# Reading a nanobody interface, side chain by side chain

A tryptophan set in a loop is the most distinctive residue of this site, which also includes glycine-rich strands and several charged side chains. The target is a DUF5642 domain-containing protein from Mycobacteriaceae, and the binder is a nanobody.

Target sequence: MVAALVLLAGSLAGCSTSETLTSGSPAASPDASPPPVDLARLADLKDDFPPGLTPEPAAPTKVGSKWAYLVGDIVSSGKPFNVDPPACRSLLQPVTADGDADKAGIGAGGPQPPLLGVGVTTPVSVPVPLPPTDCDRMTFEVEGAVPDGTVERLSAPTVDRATTYGLKVIYDAGVEYHYVAILDGRTYVEVVARMAPDFQPDPLLPDLLTKAVTAIRR

Starting nanobody: EVQLVESGGRLVRTGGSLRLSCAASGRHGRINIEGWFRQAPGKEREVVAAIVNKGGWFLHADFVKGRFTISRDNAKNTVYLQMNSLKPEDTAVYYCAAGSEGKPIDTKFYWGQGTQVTVSS

Structure prediction before any mutation:
């Protein structure tokens, strides 16, 4: 299945198939691959949205090359941005992906609040390690007309073989919540919410994150 | 700067079908919403169907569920609205739109010129 690497949007893996087979993985055997996730199972969350929100799923599809630069973008709209403290920047762009990655989602609302949804993208890369501490509060500035803001780090549920965290993004005009899980270093799960000003994200948003992970791992 | 070009609006009979297309060009900034809005005479512009959170999920207004379907061809950067079982109440100017929701200070929707859909008895 060296051709599988070539099947990623027609881009070649660059080097030869032998380089892939010899990349120093202790499990060079194809049988050692991690269990796959099933993005279509995300639709199973239909009944987990609060009353008054009627979610619609989006079946699995490719990200597409024109949109790939936005995967993992939490605040910047694909524009250059700075974070203070700088070490915290990777929390605001934790992953990258190619256009050949698969995505799926389920959500309700938009263009105005309330908006609540869950998205999954796989495979993703984690180019910079996420900081474990010292990022309880951050500020960010984005180039151009995209708003600056403040971010507070929130607790997220523990998920097996995953990094998880939550963010409260505060703009002058409103608040946006993000809960993130990165599974096995390659599957990006995000819960996003824009709700009424008195909205409390716990327990709804952490619960949706956990349910999304459970659904796609079945 | 994004340019949106709509096509497909015309006169159809009740019960008929129609497909609207919206081709987008130019570089998008933060695009959380793209889709179709409509405005009937004397009414405010209302959402018909949208693709939300960078294509993460779909929204269809209750008044069109089961009859209209939004879709997207990512390779062509084109959004479609398939309209079935048309009713006279669907008569309106239909607008393609793309924008960023949730950042009111810089929330900006790019709008097409609109395409007239007229449904006769």
């Amino acid at each position: 299945m060296v051709a599988a690497l070539v099947l990623l949007a027609g881009s070649l893996a660059g080097c030869s198939t032998s380089e892939t087979l010899t990349s120093g993985s202790p499990a060079a055997s194809p049988d050692a691959s991690p269990p796959p996730v099933d993005l279509a199972r995300l639709a199973d969350l239909k009944d987990d949205f609060p009353p008054g929100l009627t979610p619609e799923p989006a079946a699995p599809t490719k990200v597409g090359s024109k949109w790939a630069y936005l995967v993992g973008d939490i605040v910047s709209s694909g524009k250059p941005f700075n974070v203070d403290p700088p070490a915290c920047r990777s929390l605001l762009q934790p992953v990258t992906a190619d256009g050949d990655a698969d995505k799926a989602g389920i959500g309700a609302g938009g263009p105005q609040p309330p908006l609540l949804g869950v998205g999954v993208t796989t495979p993703v890369s984690v180019p910079v390690p996420l900081p474990p501490t010292d990022c309880d509060r951050m500020t960010f500035e984005v180039e151009g007309a995209v708003p600056d803001g403040t971010v507070e780090r929130l607790s997220a549920p523990t998920v097996d073989r995953a990094t998880t965290y939550g963010l409260k993004v505060i703009y002058d005009a409103g608040v946006e919540y993000h809960y993130v899980a990165i599974l096995d270093g390659r599957t990006y799960v995000e819960v996003v919410a824009r709700m009424a000003p008195d909205f409390q994200p716990d327990p709804l948003l952490p619960d949706l994150l956990t349910k999304a992970v459970t659904a796609i791992r079945r | 700067e994004v340019q949106l070009v709509e096509s497909g609006g015309r006169l159809v009979r009740t019960g008929g079908s129609l497909r609207l297309s919206c081709a987008a060009s130019g570089r998008h900034g933060r695009i959380n919403i793209e889709g179709w809005f409509r405005q009937a005479p004397g009414k405010e512009r209302e959402v018909v169907a949208a693709i939300v959170n960078k294509g993460g999920w779909f929204l269809h207004a209750d008044f069109v569920k089961g009859r209209f379907t939004i879709s997207r061809d990512n390779a062509k950067n084109t959004v479609y609205l398939q309209m079935n079982s048309l009713k006279p109440e669907d008569t309106a100017v239909y607008y393609c739109a793309a924008g960023s929701e949730g950042k009111p200070i810089d929330t900006k929707f790019y709008w097409g010129q609109g395409t007239q859909v007229t449904v006769s008895s």

None of these binders has been made or assayed, so structures and binding effects alike are predictions. Numbering is sequential along each chain and follows no antibody scheme. Each variant mutates the template, meaning the best nanobody so far.

## 1. E34F and G56W

Glu34 in CDR1 grazes target Trp67, while Gly56 in CDR2 shares a backbone hydrogen bond with target Gly105. Predicted binding strength for the double variant is lower than for the template.

It has no reliable pose. Tryptophan may crowd the target strand, but the effects of the two mutations cannot be separated.

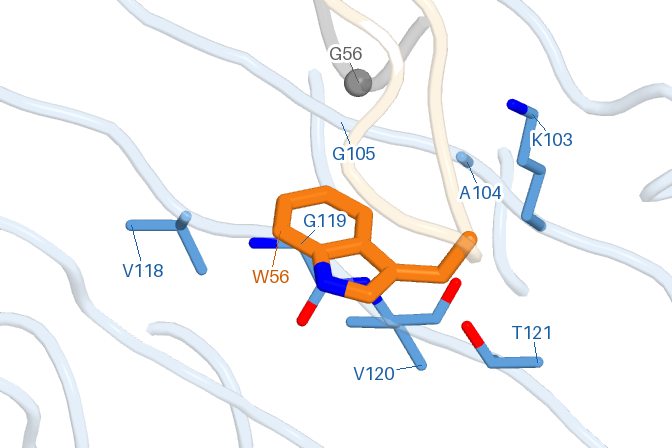
G56W near target Lys103, Gly105 and Val118, with the old side chain gray, the new one orange and target residues blue. The close-ups each come from a single predicted structure, whose polar contacts are dashed; only those that persist from model to model count as bonds in the text.

## 2. F109I

Phe109 in CDR3 makes only glancing contact with target Pro111. For F109I, the predicted outcome is a loss of affinity.

The complex cannot be modelled with confidence, and so light an original contact does little to explain the loss.

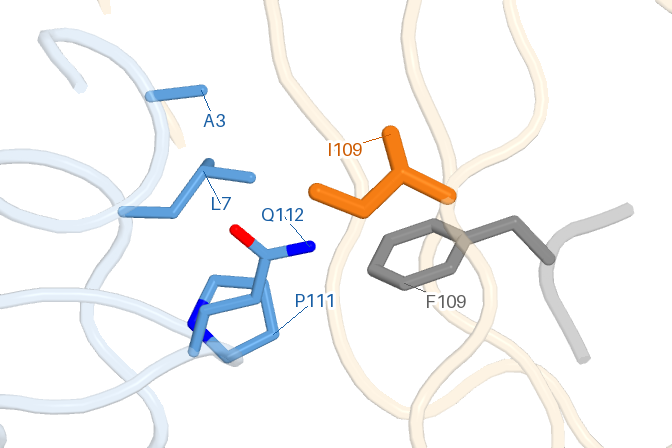
F109I, shown with target Pro111 and Gln112.

## 3. D106S

Asp106 in CDR3 rests against target Ala145. Once serine is introduced, the modelled interaction weakens.

No dependable pose emerges. Serine is shorter and uncharged, but an alanine contact offers no charge pairing to lose, so the cause remains open.

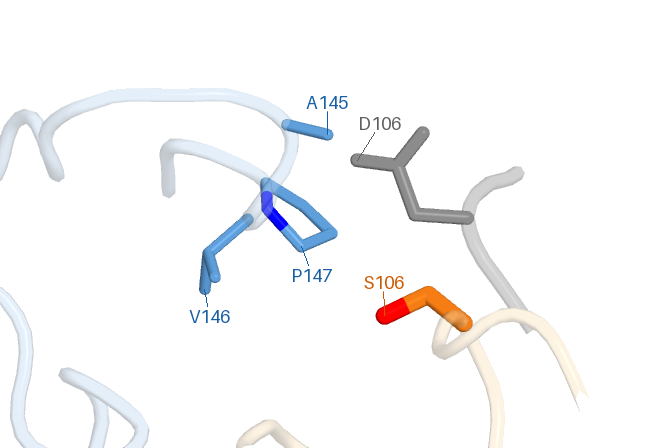
D106S beside target Ala145, Val146 and Pro147.

## 4. G102W

Gly102 in CDR3 has no steady partner on the target. With tryptophan in its place, predicted binding is stronger, and G102W joins the template.

The pose shifts. Trp102 lies against target Leu115, Val192 and Arg194, and its backbone hydrogen-bonds to that arginine. Binder Lys54 gains a salt bridge to target Asp73, while binder Ile31 leaves target Trp67. The likely benefit is that the large ring covers a nonpolar strand surface that glycine cannot reach.

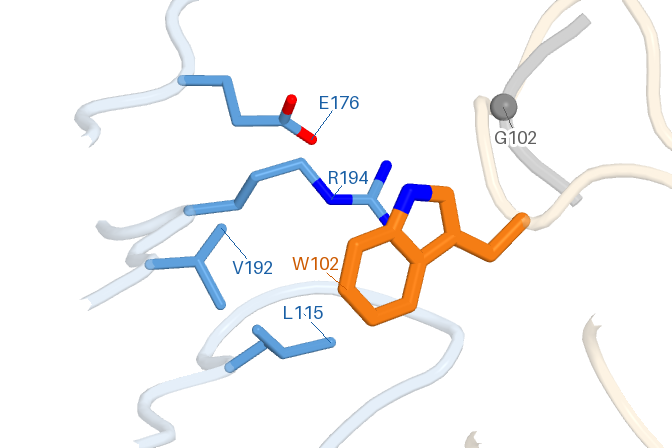
G102W with target Leu115, Val192 and Arg194.

## 5. G56K

Binder Gly56 pairs with target Gly105, backbone to backbone. Compared with the template, G56K produces far looser predicted binding.

The lysine cannot be placed reliably. Backbones this close probably leave little room for a long side chain, which also fits the variant containing G56W.

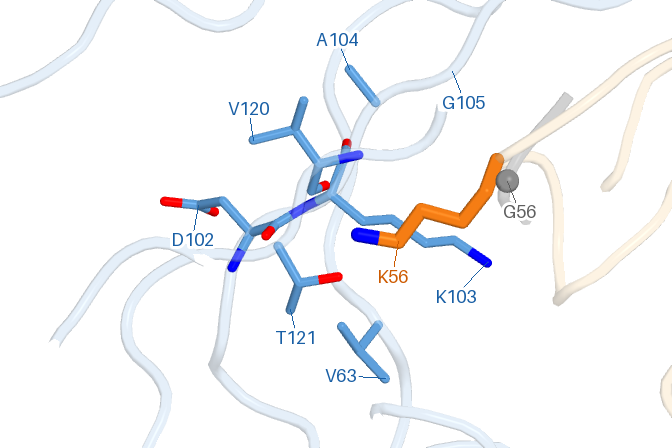
G56K near target Lys103, Ala104 and Gly105.

## 6. W57L

Trp57 in CDR2 spreads across target Gly105, Ile106, Gly107, Leu115, Gly117 and Val192. Computed binding strength for W57L falls far below that of the template.

The pose becomes uncertain. Glycines leave a strand's backbone exposed, making a flat floor that suits an aromatic ring. Leucine is hydrophobic too, but probably has the wrong shape to cover it.

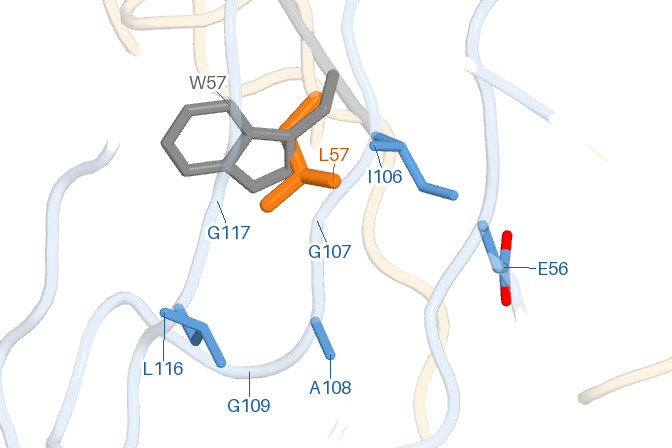
W57L beside target Ile106, Gly107 and Gly117.

## 7. K54D

Lys54 in CDR2 touches target Leu70, forms a salt bridge with target Asp73, and hydrogen-bonds to the target backbone at Asp73 and Ile74. The prediction for K54D is a large loss of affinity.

No trustworthy arrangement is found. Aspartate cannot donate those hydrogen bonds, and its negative charge would plausibly repel target Asp73.

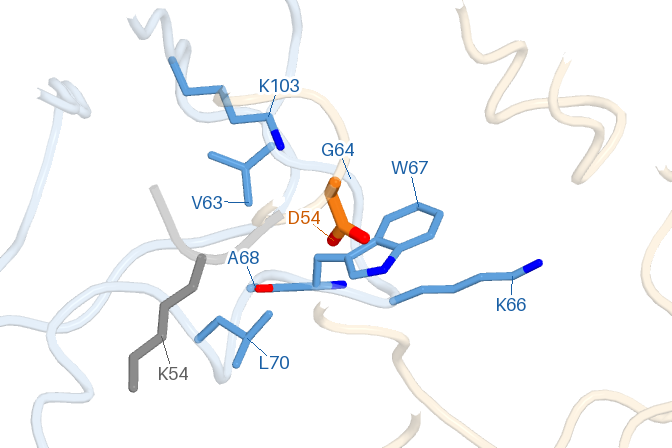
K54D with target Trp67, Leu70 and Lys103.

## 8. W102K

Binder Trp102 covers target Leu115, Val192 and Arg194. Once lysine replaces it, the predicted interaction weakens sharply.

The new contacts are unresolved. A likely reason for the loss is that lysine brings a positive charge to a nonpolar patch, right beside the positive target Arg194.

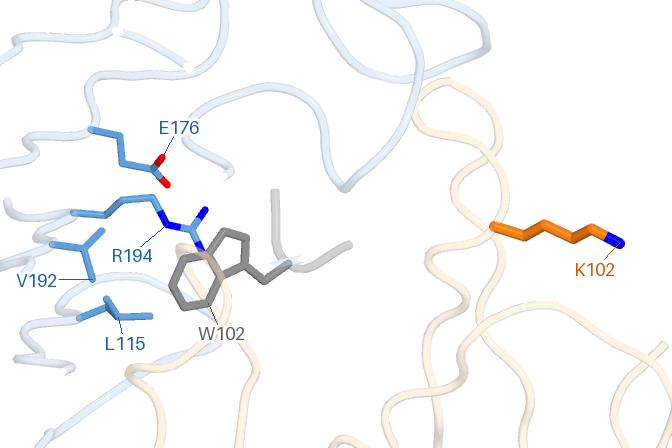
W102K near target Leu115, Val192 and Arg194.

## 9. F58N and D106I

Phe58 in CDR2 leans on target Ala58, and Asp106 in CDR3 on target Ala145. With both mutations in place, predicted binding is about the same, and the template is retained.

Asn58 only brushes target Glu56 and Gly107, and Ile106 has no steady partner. Binder Glu101 reaches target Ser77, while binder Lys54 loses its salt bridge. Neither alanine contact looks essential, although one mutation could be offsetting the other.

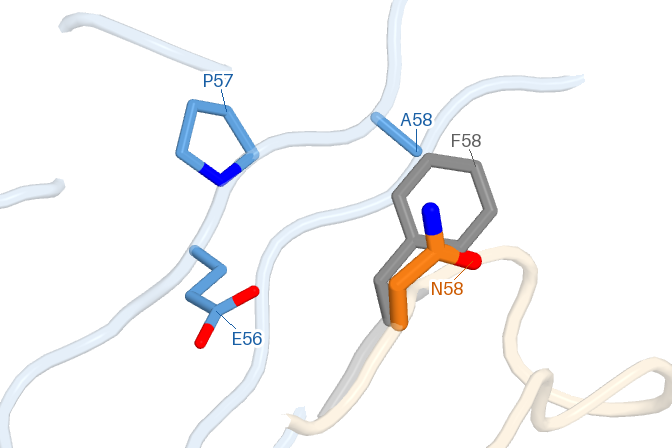
F58N beside target Glu56, Pro57 and Ala58.

## 10. W102M

Binder Trp102 combines its packing against target Leu115, Val192 and Arg194 with a hydrogen bond from its own backbone to the arginine. W102M produces roughly equivalent predicted binding, so the template keeps tryptophan.

Met102 preserves both that bond and the contact with target Leu115. Given the results for glycine and lysine, the position seems to need nonpolar bulk, with or without a ring.

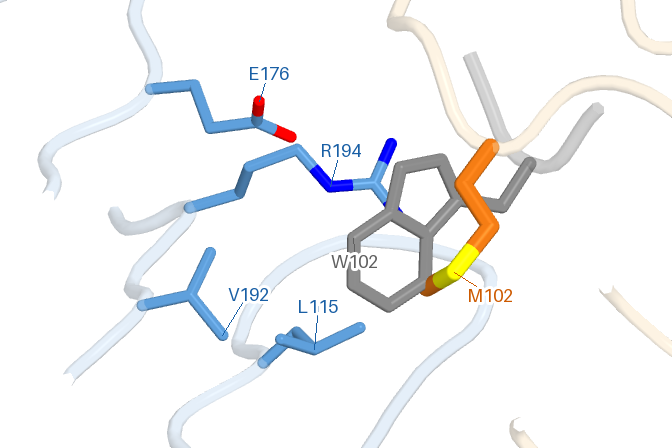
W102M with target Leu115, Val192 and Arg194.

## 11. H28L

His28 in CDR1 sits against target Lys66. Predicted binding strength for H28L seems level with the template, and the mutation is not kept.

Leu28 scarcely reaches that lysine, and binder Glu101 gains a salt bridge to target Arg194. The histidine contact probably contributes little, or its loss is compensated.

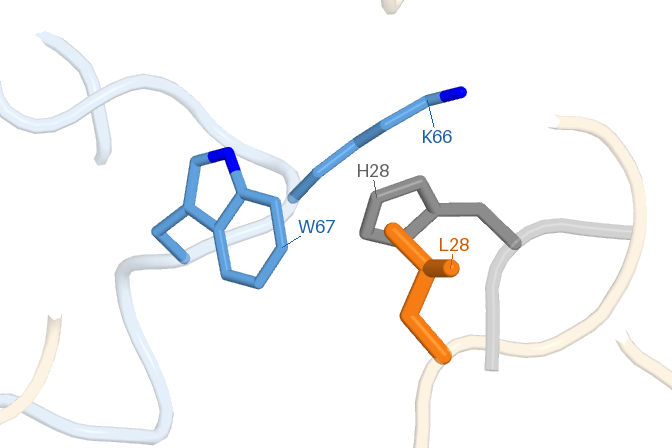
H28L next to target Lys66 and Trp67.

## 12. R30L

Arg30 in CDR1 contacts target Tyr69 and Gly78, and hydrogen-bonds to the glycine's backbone. For R30L, the computed outcome is reduced affinity.

The model settles on no clear pose. Leucine's side chain cannot make that hydrogen bond, which may matter when nothing else changes to make up for it.

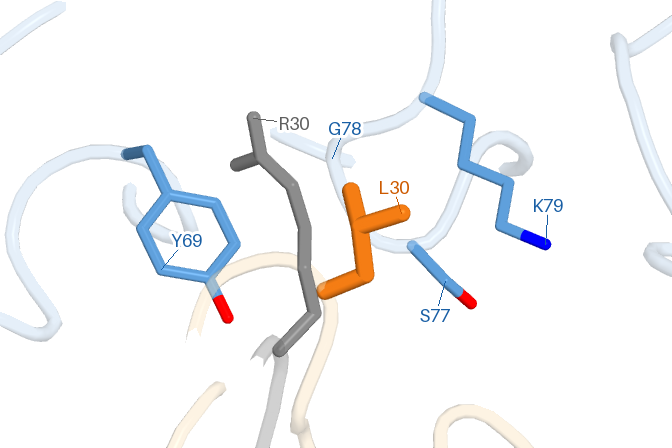
R30L near target Tyr69, Ser77 and Gly78.

## 13. W57I

Binder Trp57 lies over the strands carrying target Gly105, Gly107 and Gly117. Once isoleucine is introduced, the modelled interaction weakens greatly.

No new contacts can be assigned with confidence. Like leucine, this branched side chain presumably cannot reproduce the broad face of a ring.

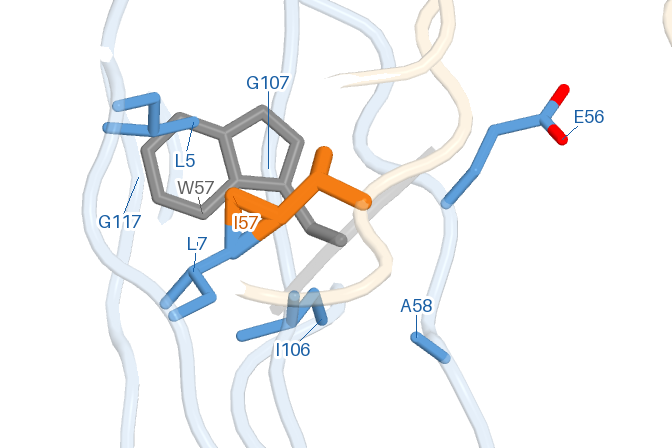
W57I with target Ile106, Gly107 and Gly117.

## 14. W57V

Besides the glycine floor, binder Trp57 reaches target Leu115 and Val192. With valine in its place, binding is expected to be far weaker than for the template.

The pose is again unreliable. Valine is smaller still, and the three aliphatic substitutions together suggest that hydrophobicity alone is not enough here.

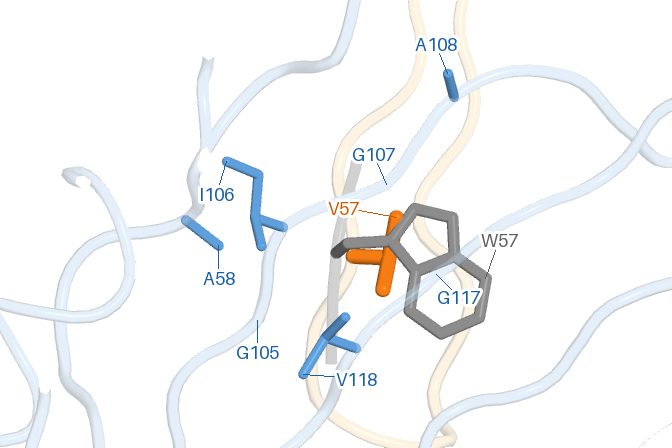
W57V beside target Gly105, Gly107 and Gly117.

## 15. P104Y

Pro104 in CDR3 just skims target Arg194. Compared with the template, P104Y produces far tighter predicted binding, and it is carried forward alongside G102W.

Tyr104 makes no steady target contact in this model. Binder Val47 gains contact with target Pro111, and binder Lys54 loses its bond to target Ile74. These changes do not explain so large a gain. Proline restricts the backbone, so replacing it may let CDR3 settle more favorably.

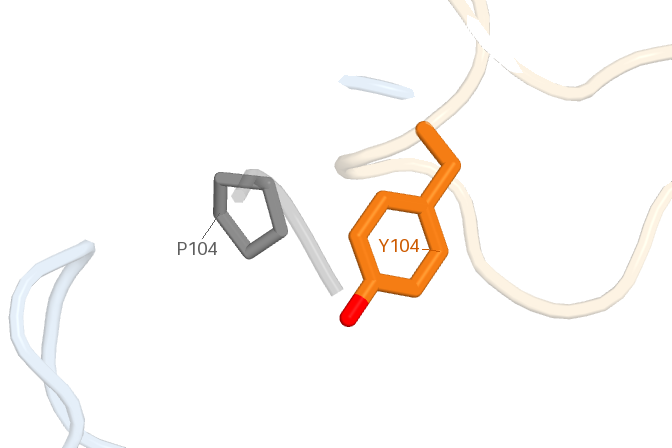
P104Y, with no target residue near enough to be drawn.

## 16. R30V and G55F

Binder Arg30 touches target Tyr69 and bonds to the backbone of target Gly78. Gly55 in CDR2 lightly contacts target Ala104, Gly105, Val118 and Gly119. Predicted binding strength for the double variant is higher, and both mutations enter the template.

Val30 keeps only faint contacts, whereas Phe55 settles onto target Gly119, Glu190 and Val192. Binder Asn32 and Lys54 gain hydrogen bonds to target Ser77. Binder Lys54 gives up its salt bridge, and binder Ile31 and Gly56 lose backbone hydrogen bonds. Another ring on the strands may outweigh these losses, but neither mutation is tested alone.

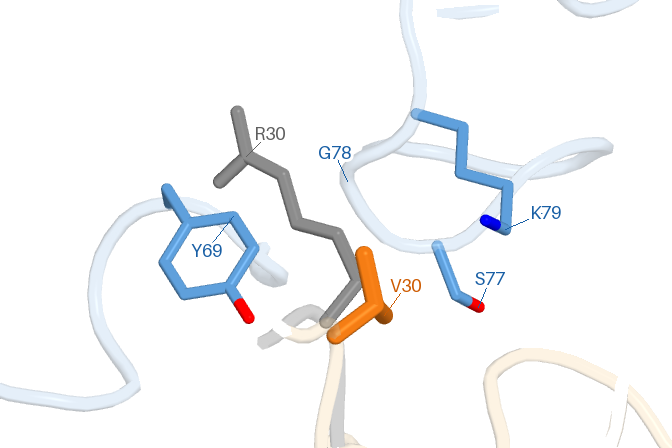
R30V near target Tyr69, Ser77 and Gly78.

## 17. W57Y

Binder Trp57 covers the glycine floor and now also hydrogen-bonds to the backbone of target Val118. For W57Y, the prediction is essentially unchanged affinity, and tryptophan stays.

Tyr57 still covers target Gly105, Ile106, Gly107 and Gly117, but loses target Leu115, Val118 and Val192. Binder Phe55 picks up contact with target Val118 and a backbone bond to target Gly105. Set against leucine, isoleucine and valine, this suggests that a flat ring over the glycines matters most.

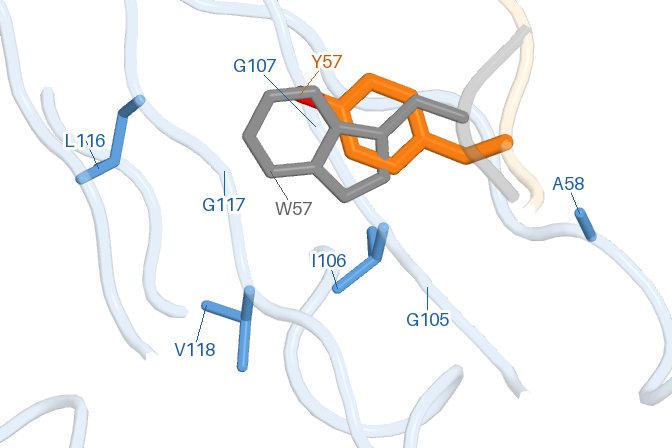
W57Y with target Gly105, Ile106, Gly107 and Gly117.

## What this target wants from a binder

The best design is variant 16, which carries R30V, G55F, G102W and P104Y. It is predicted to bind far more strongly than the starting nanobody.

Final sequence: EVQLVESGGRLVRTGGSLRLSCAASGRHGVINIEGWFRQAPGKEREVVAAIVNKFGWFLHADFVKGRFTISRDNAKNTVYLQMNSLKPEDTAVYYCAAGSEWKYIDTKFYWGQGTQVTVSS

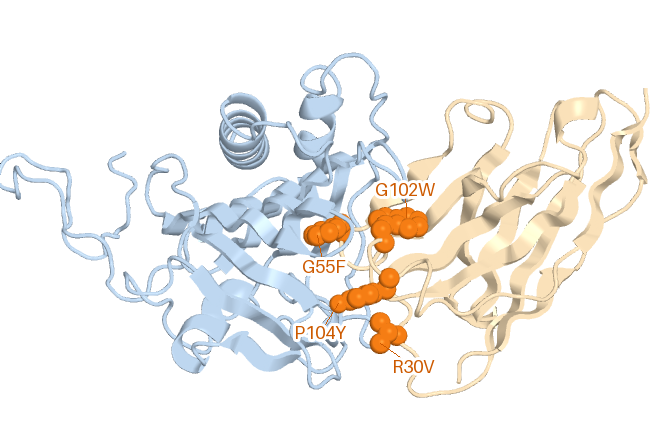
The whole final complex, with the target pale blue, the binder pale orange and side chains that differ from the start as orange spheres.

In CDR2, the predictions favor a flat aromatic residue, tryptophan or tyrosine, at position 57 over the target's glycine-rich strands. They favor glycine at 56 and lysine at 54, which in the final model hydrogen-bonds to target Ser77 and the backbone of target Asp73. Binder Phe55 extends the coverage of the strands, although its benefit is seen only together with Val30.

In CDR3, they favor a large nonpolar residue, tryptophan or methionine, at 102 near target Arg194. Tyrosine is strongly preferred to proline at 104. It hydrogen-bonds to target Asp148 in the final model, but its advantage appears before that bond does. The binder's framework adds contacts that no variant probes, with His60 and Lys65 holding target Glu56, and Arg72 and Asn74 resting on target Trp67.

The predictions argue most strongly against branched aliphatic residues at binder position 57, aspartate at 54, and lysine at 56 or 102. They also disfavor R30L, D106S and F109I as single mutations, and E34F paired with G56W.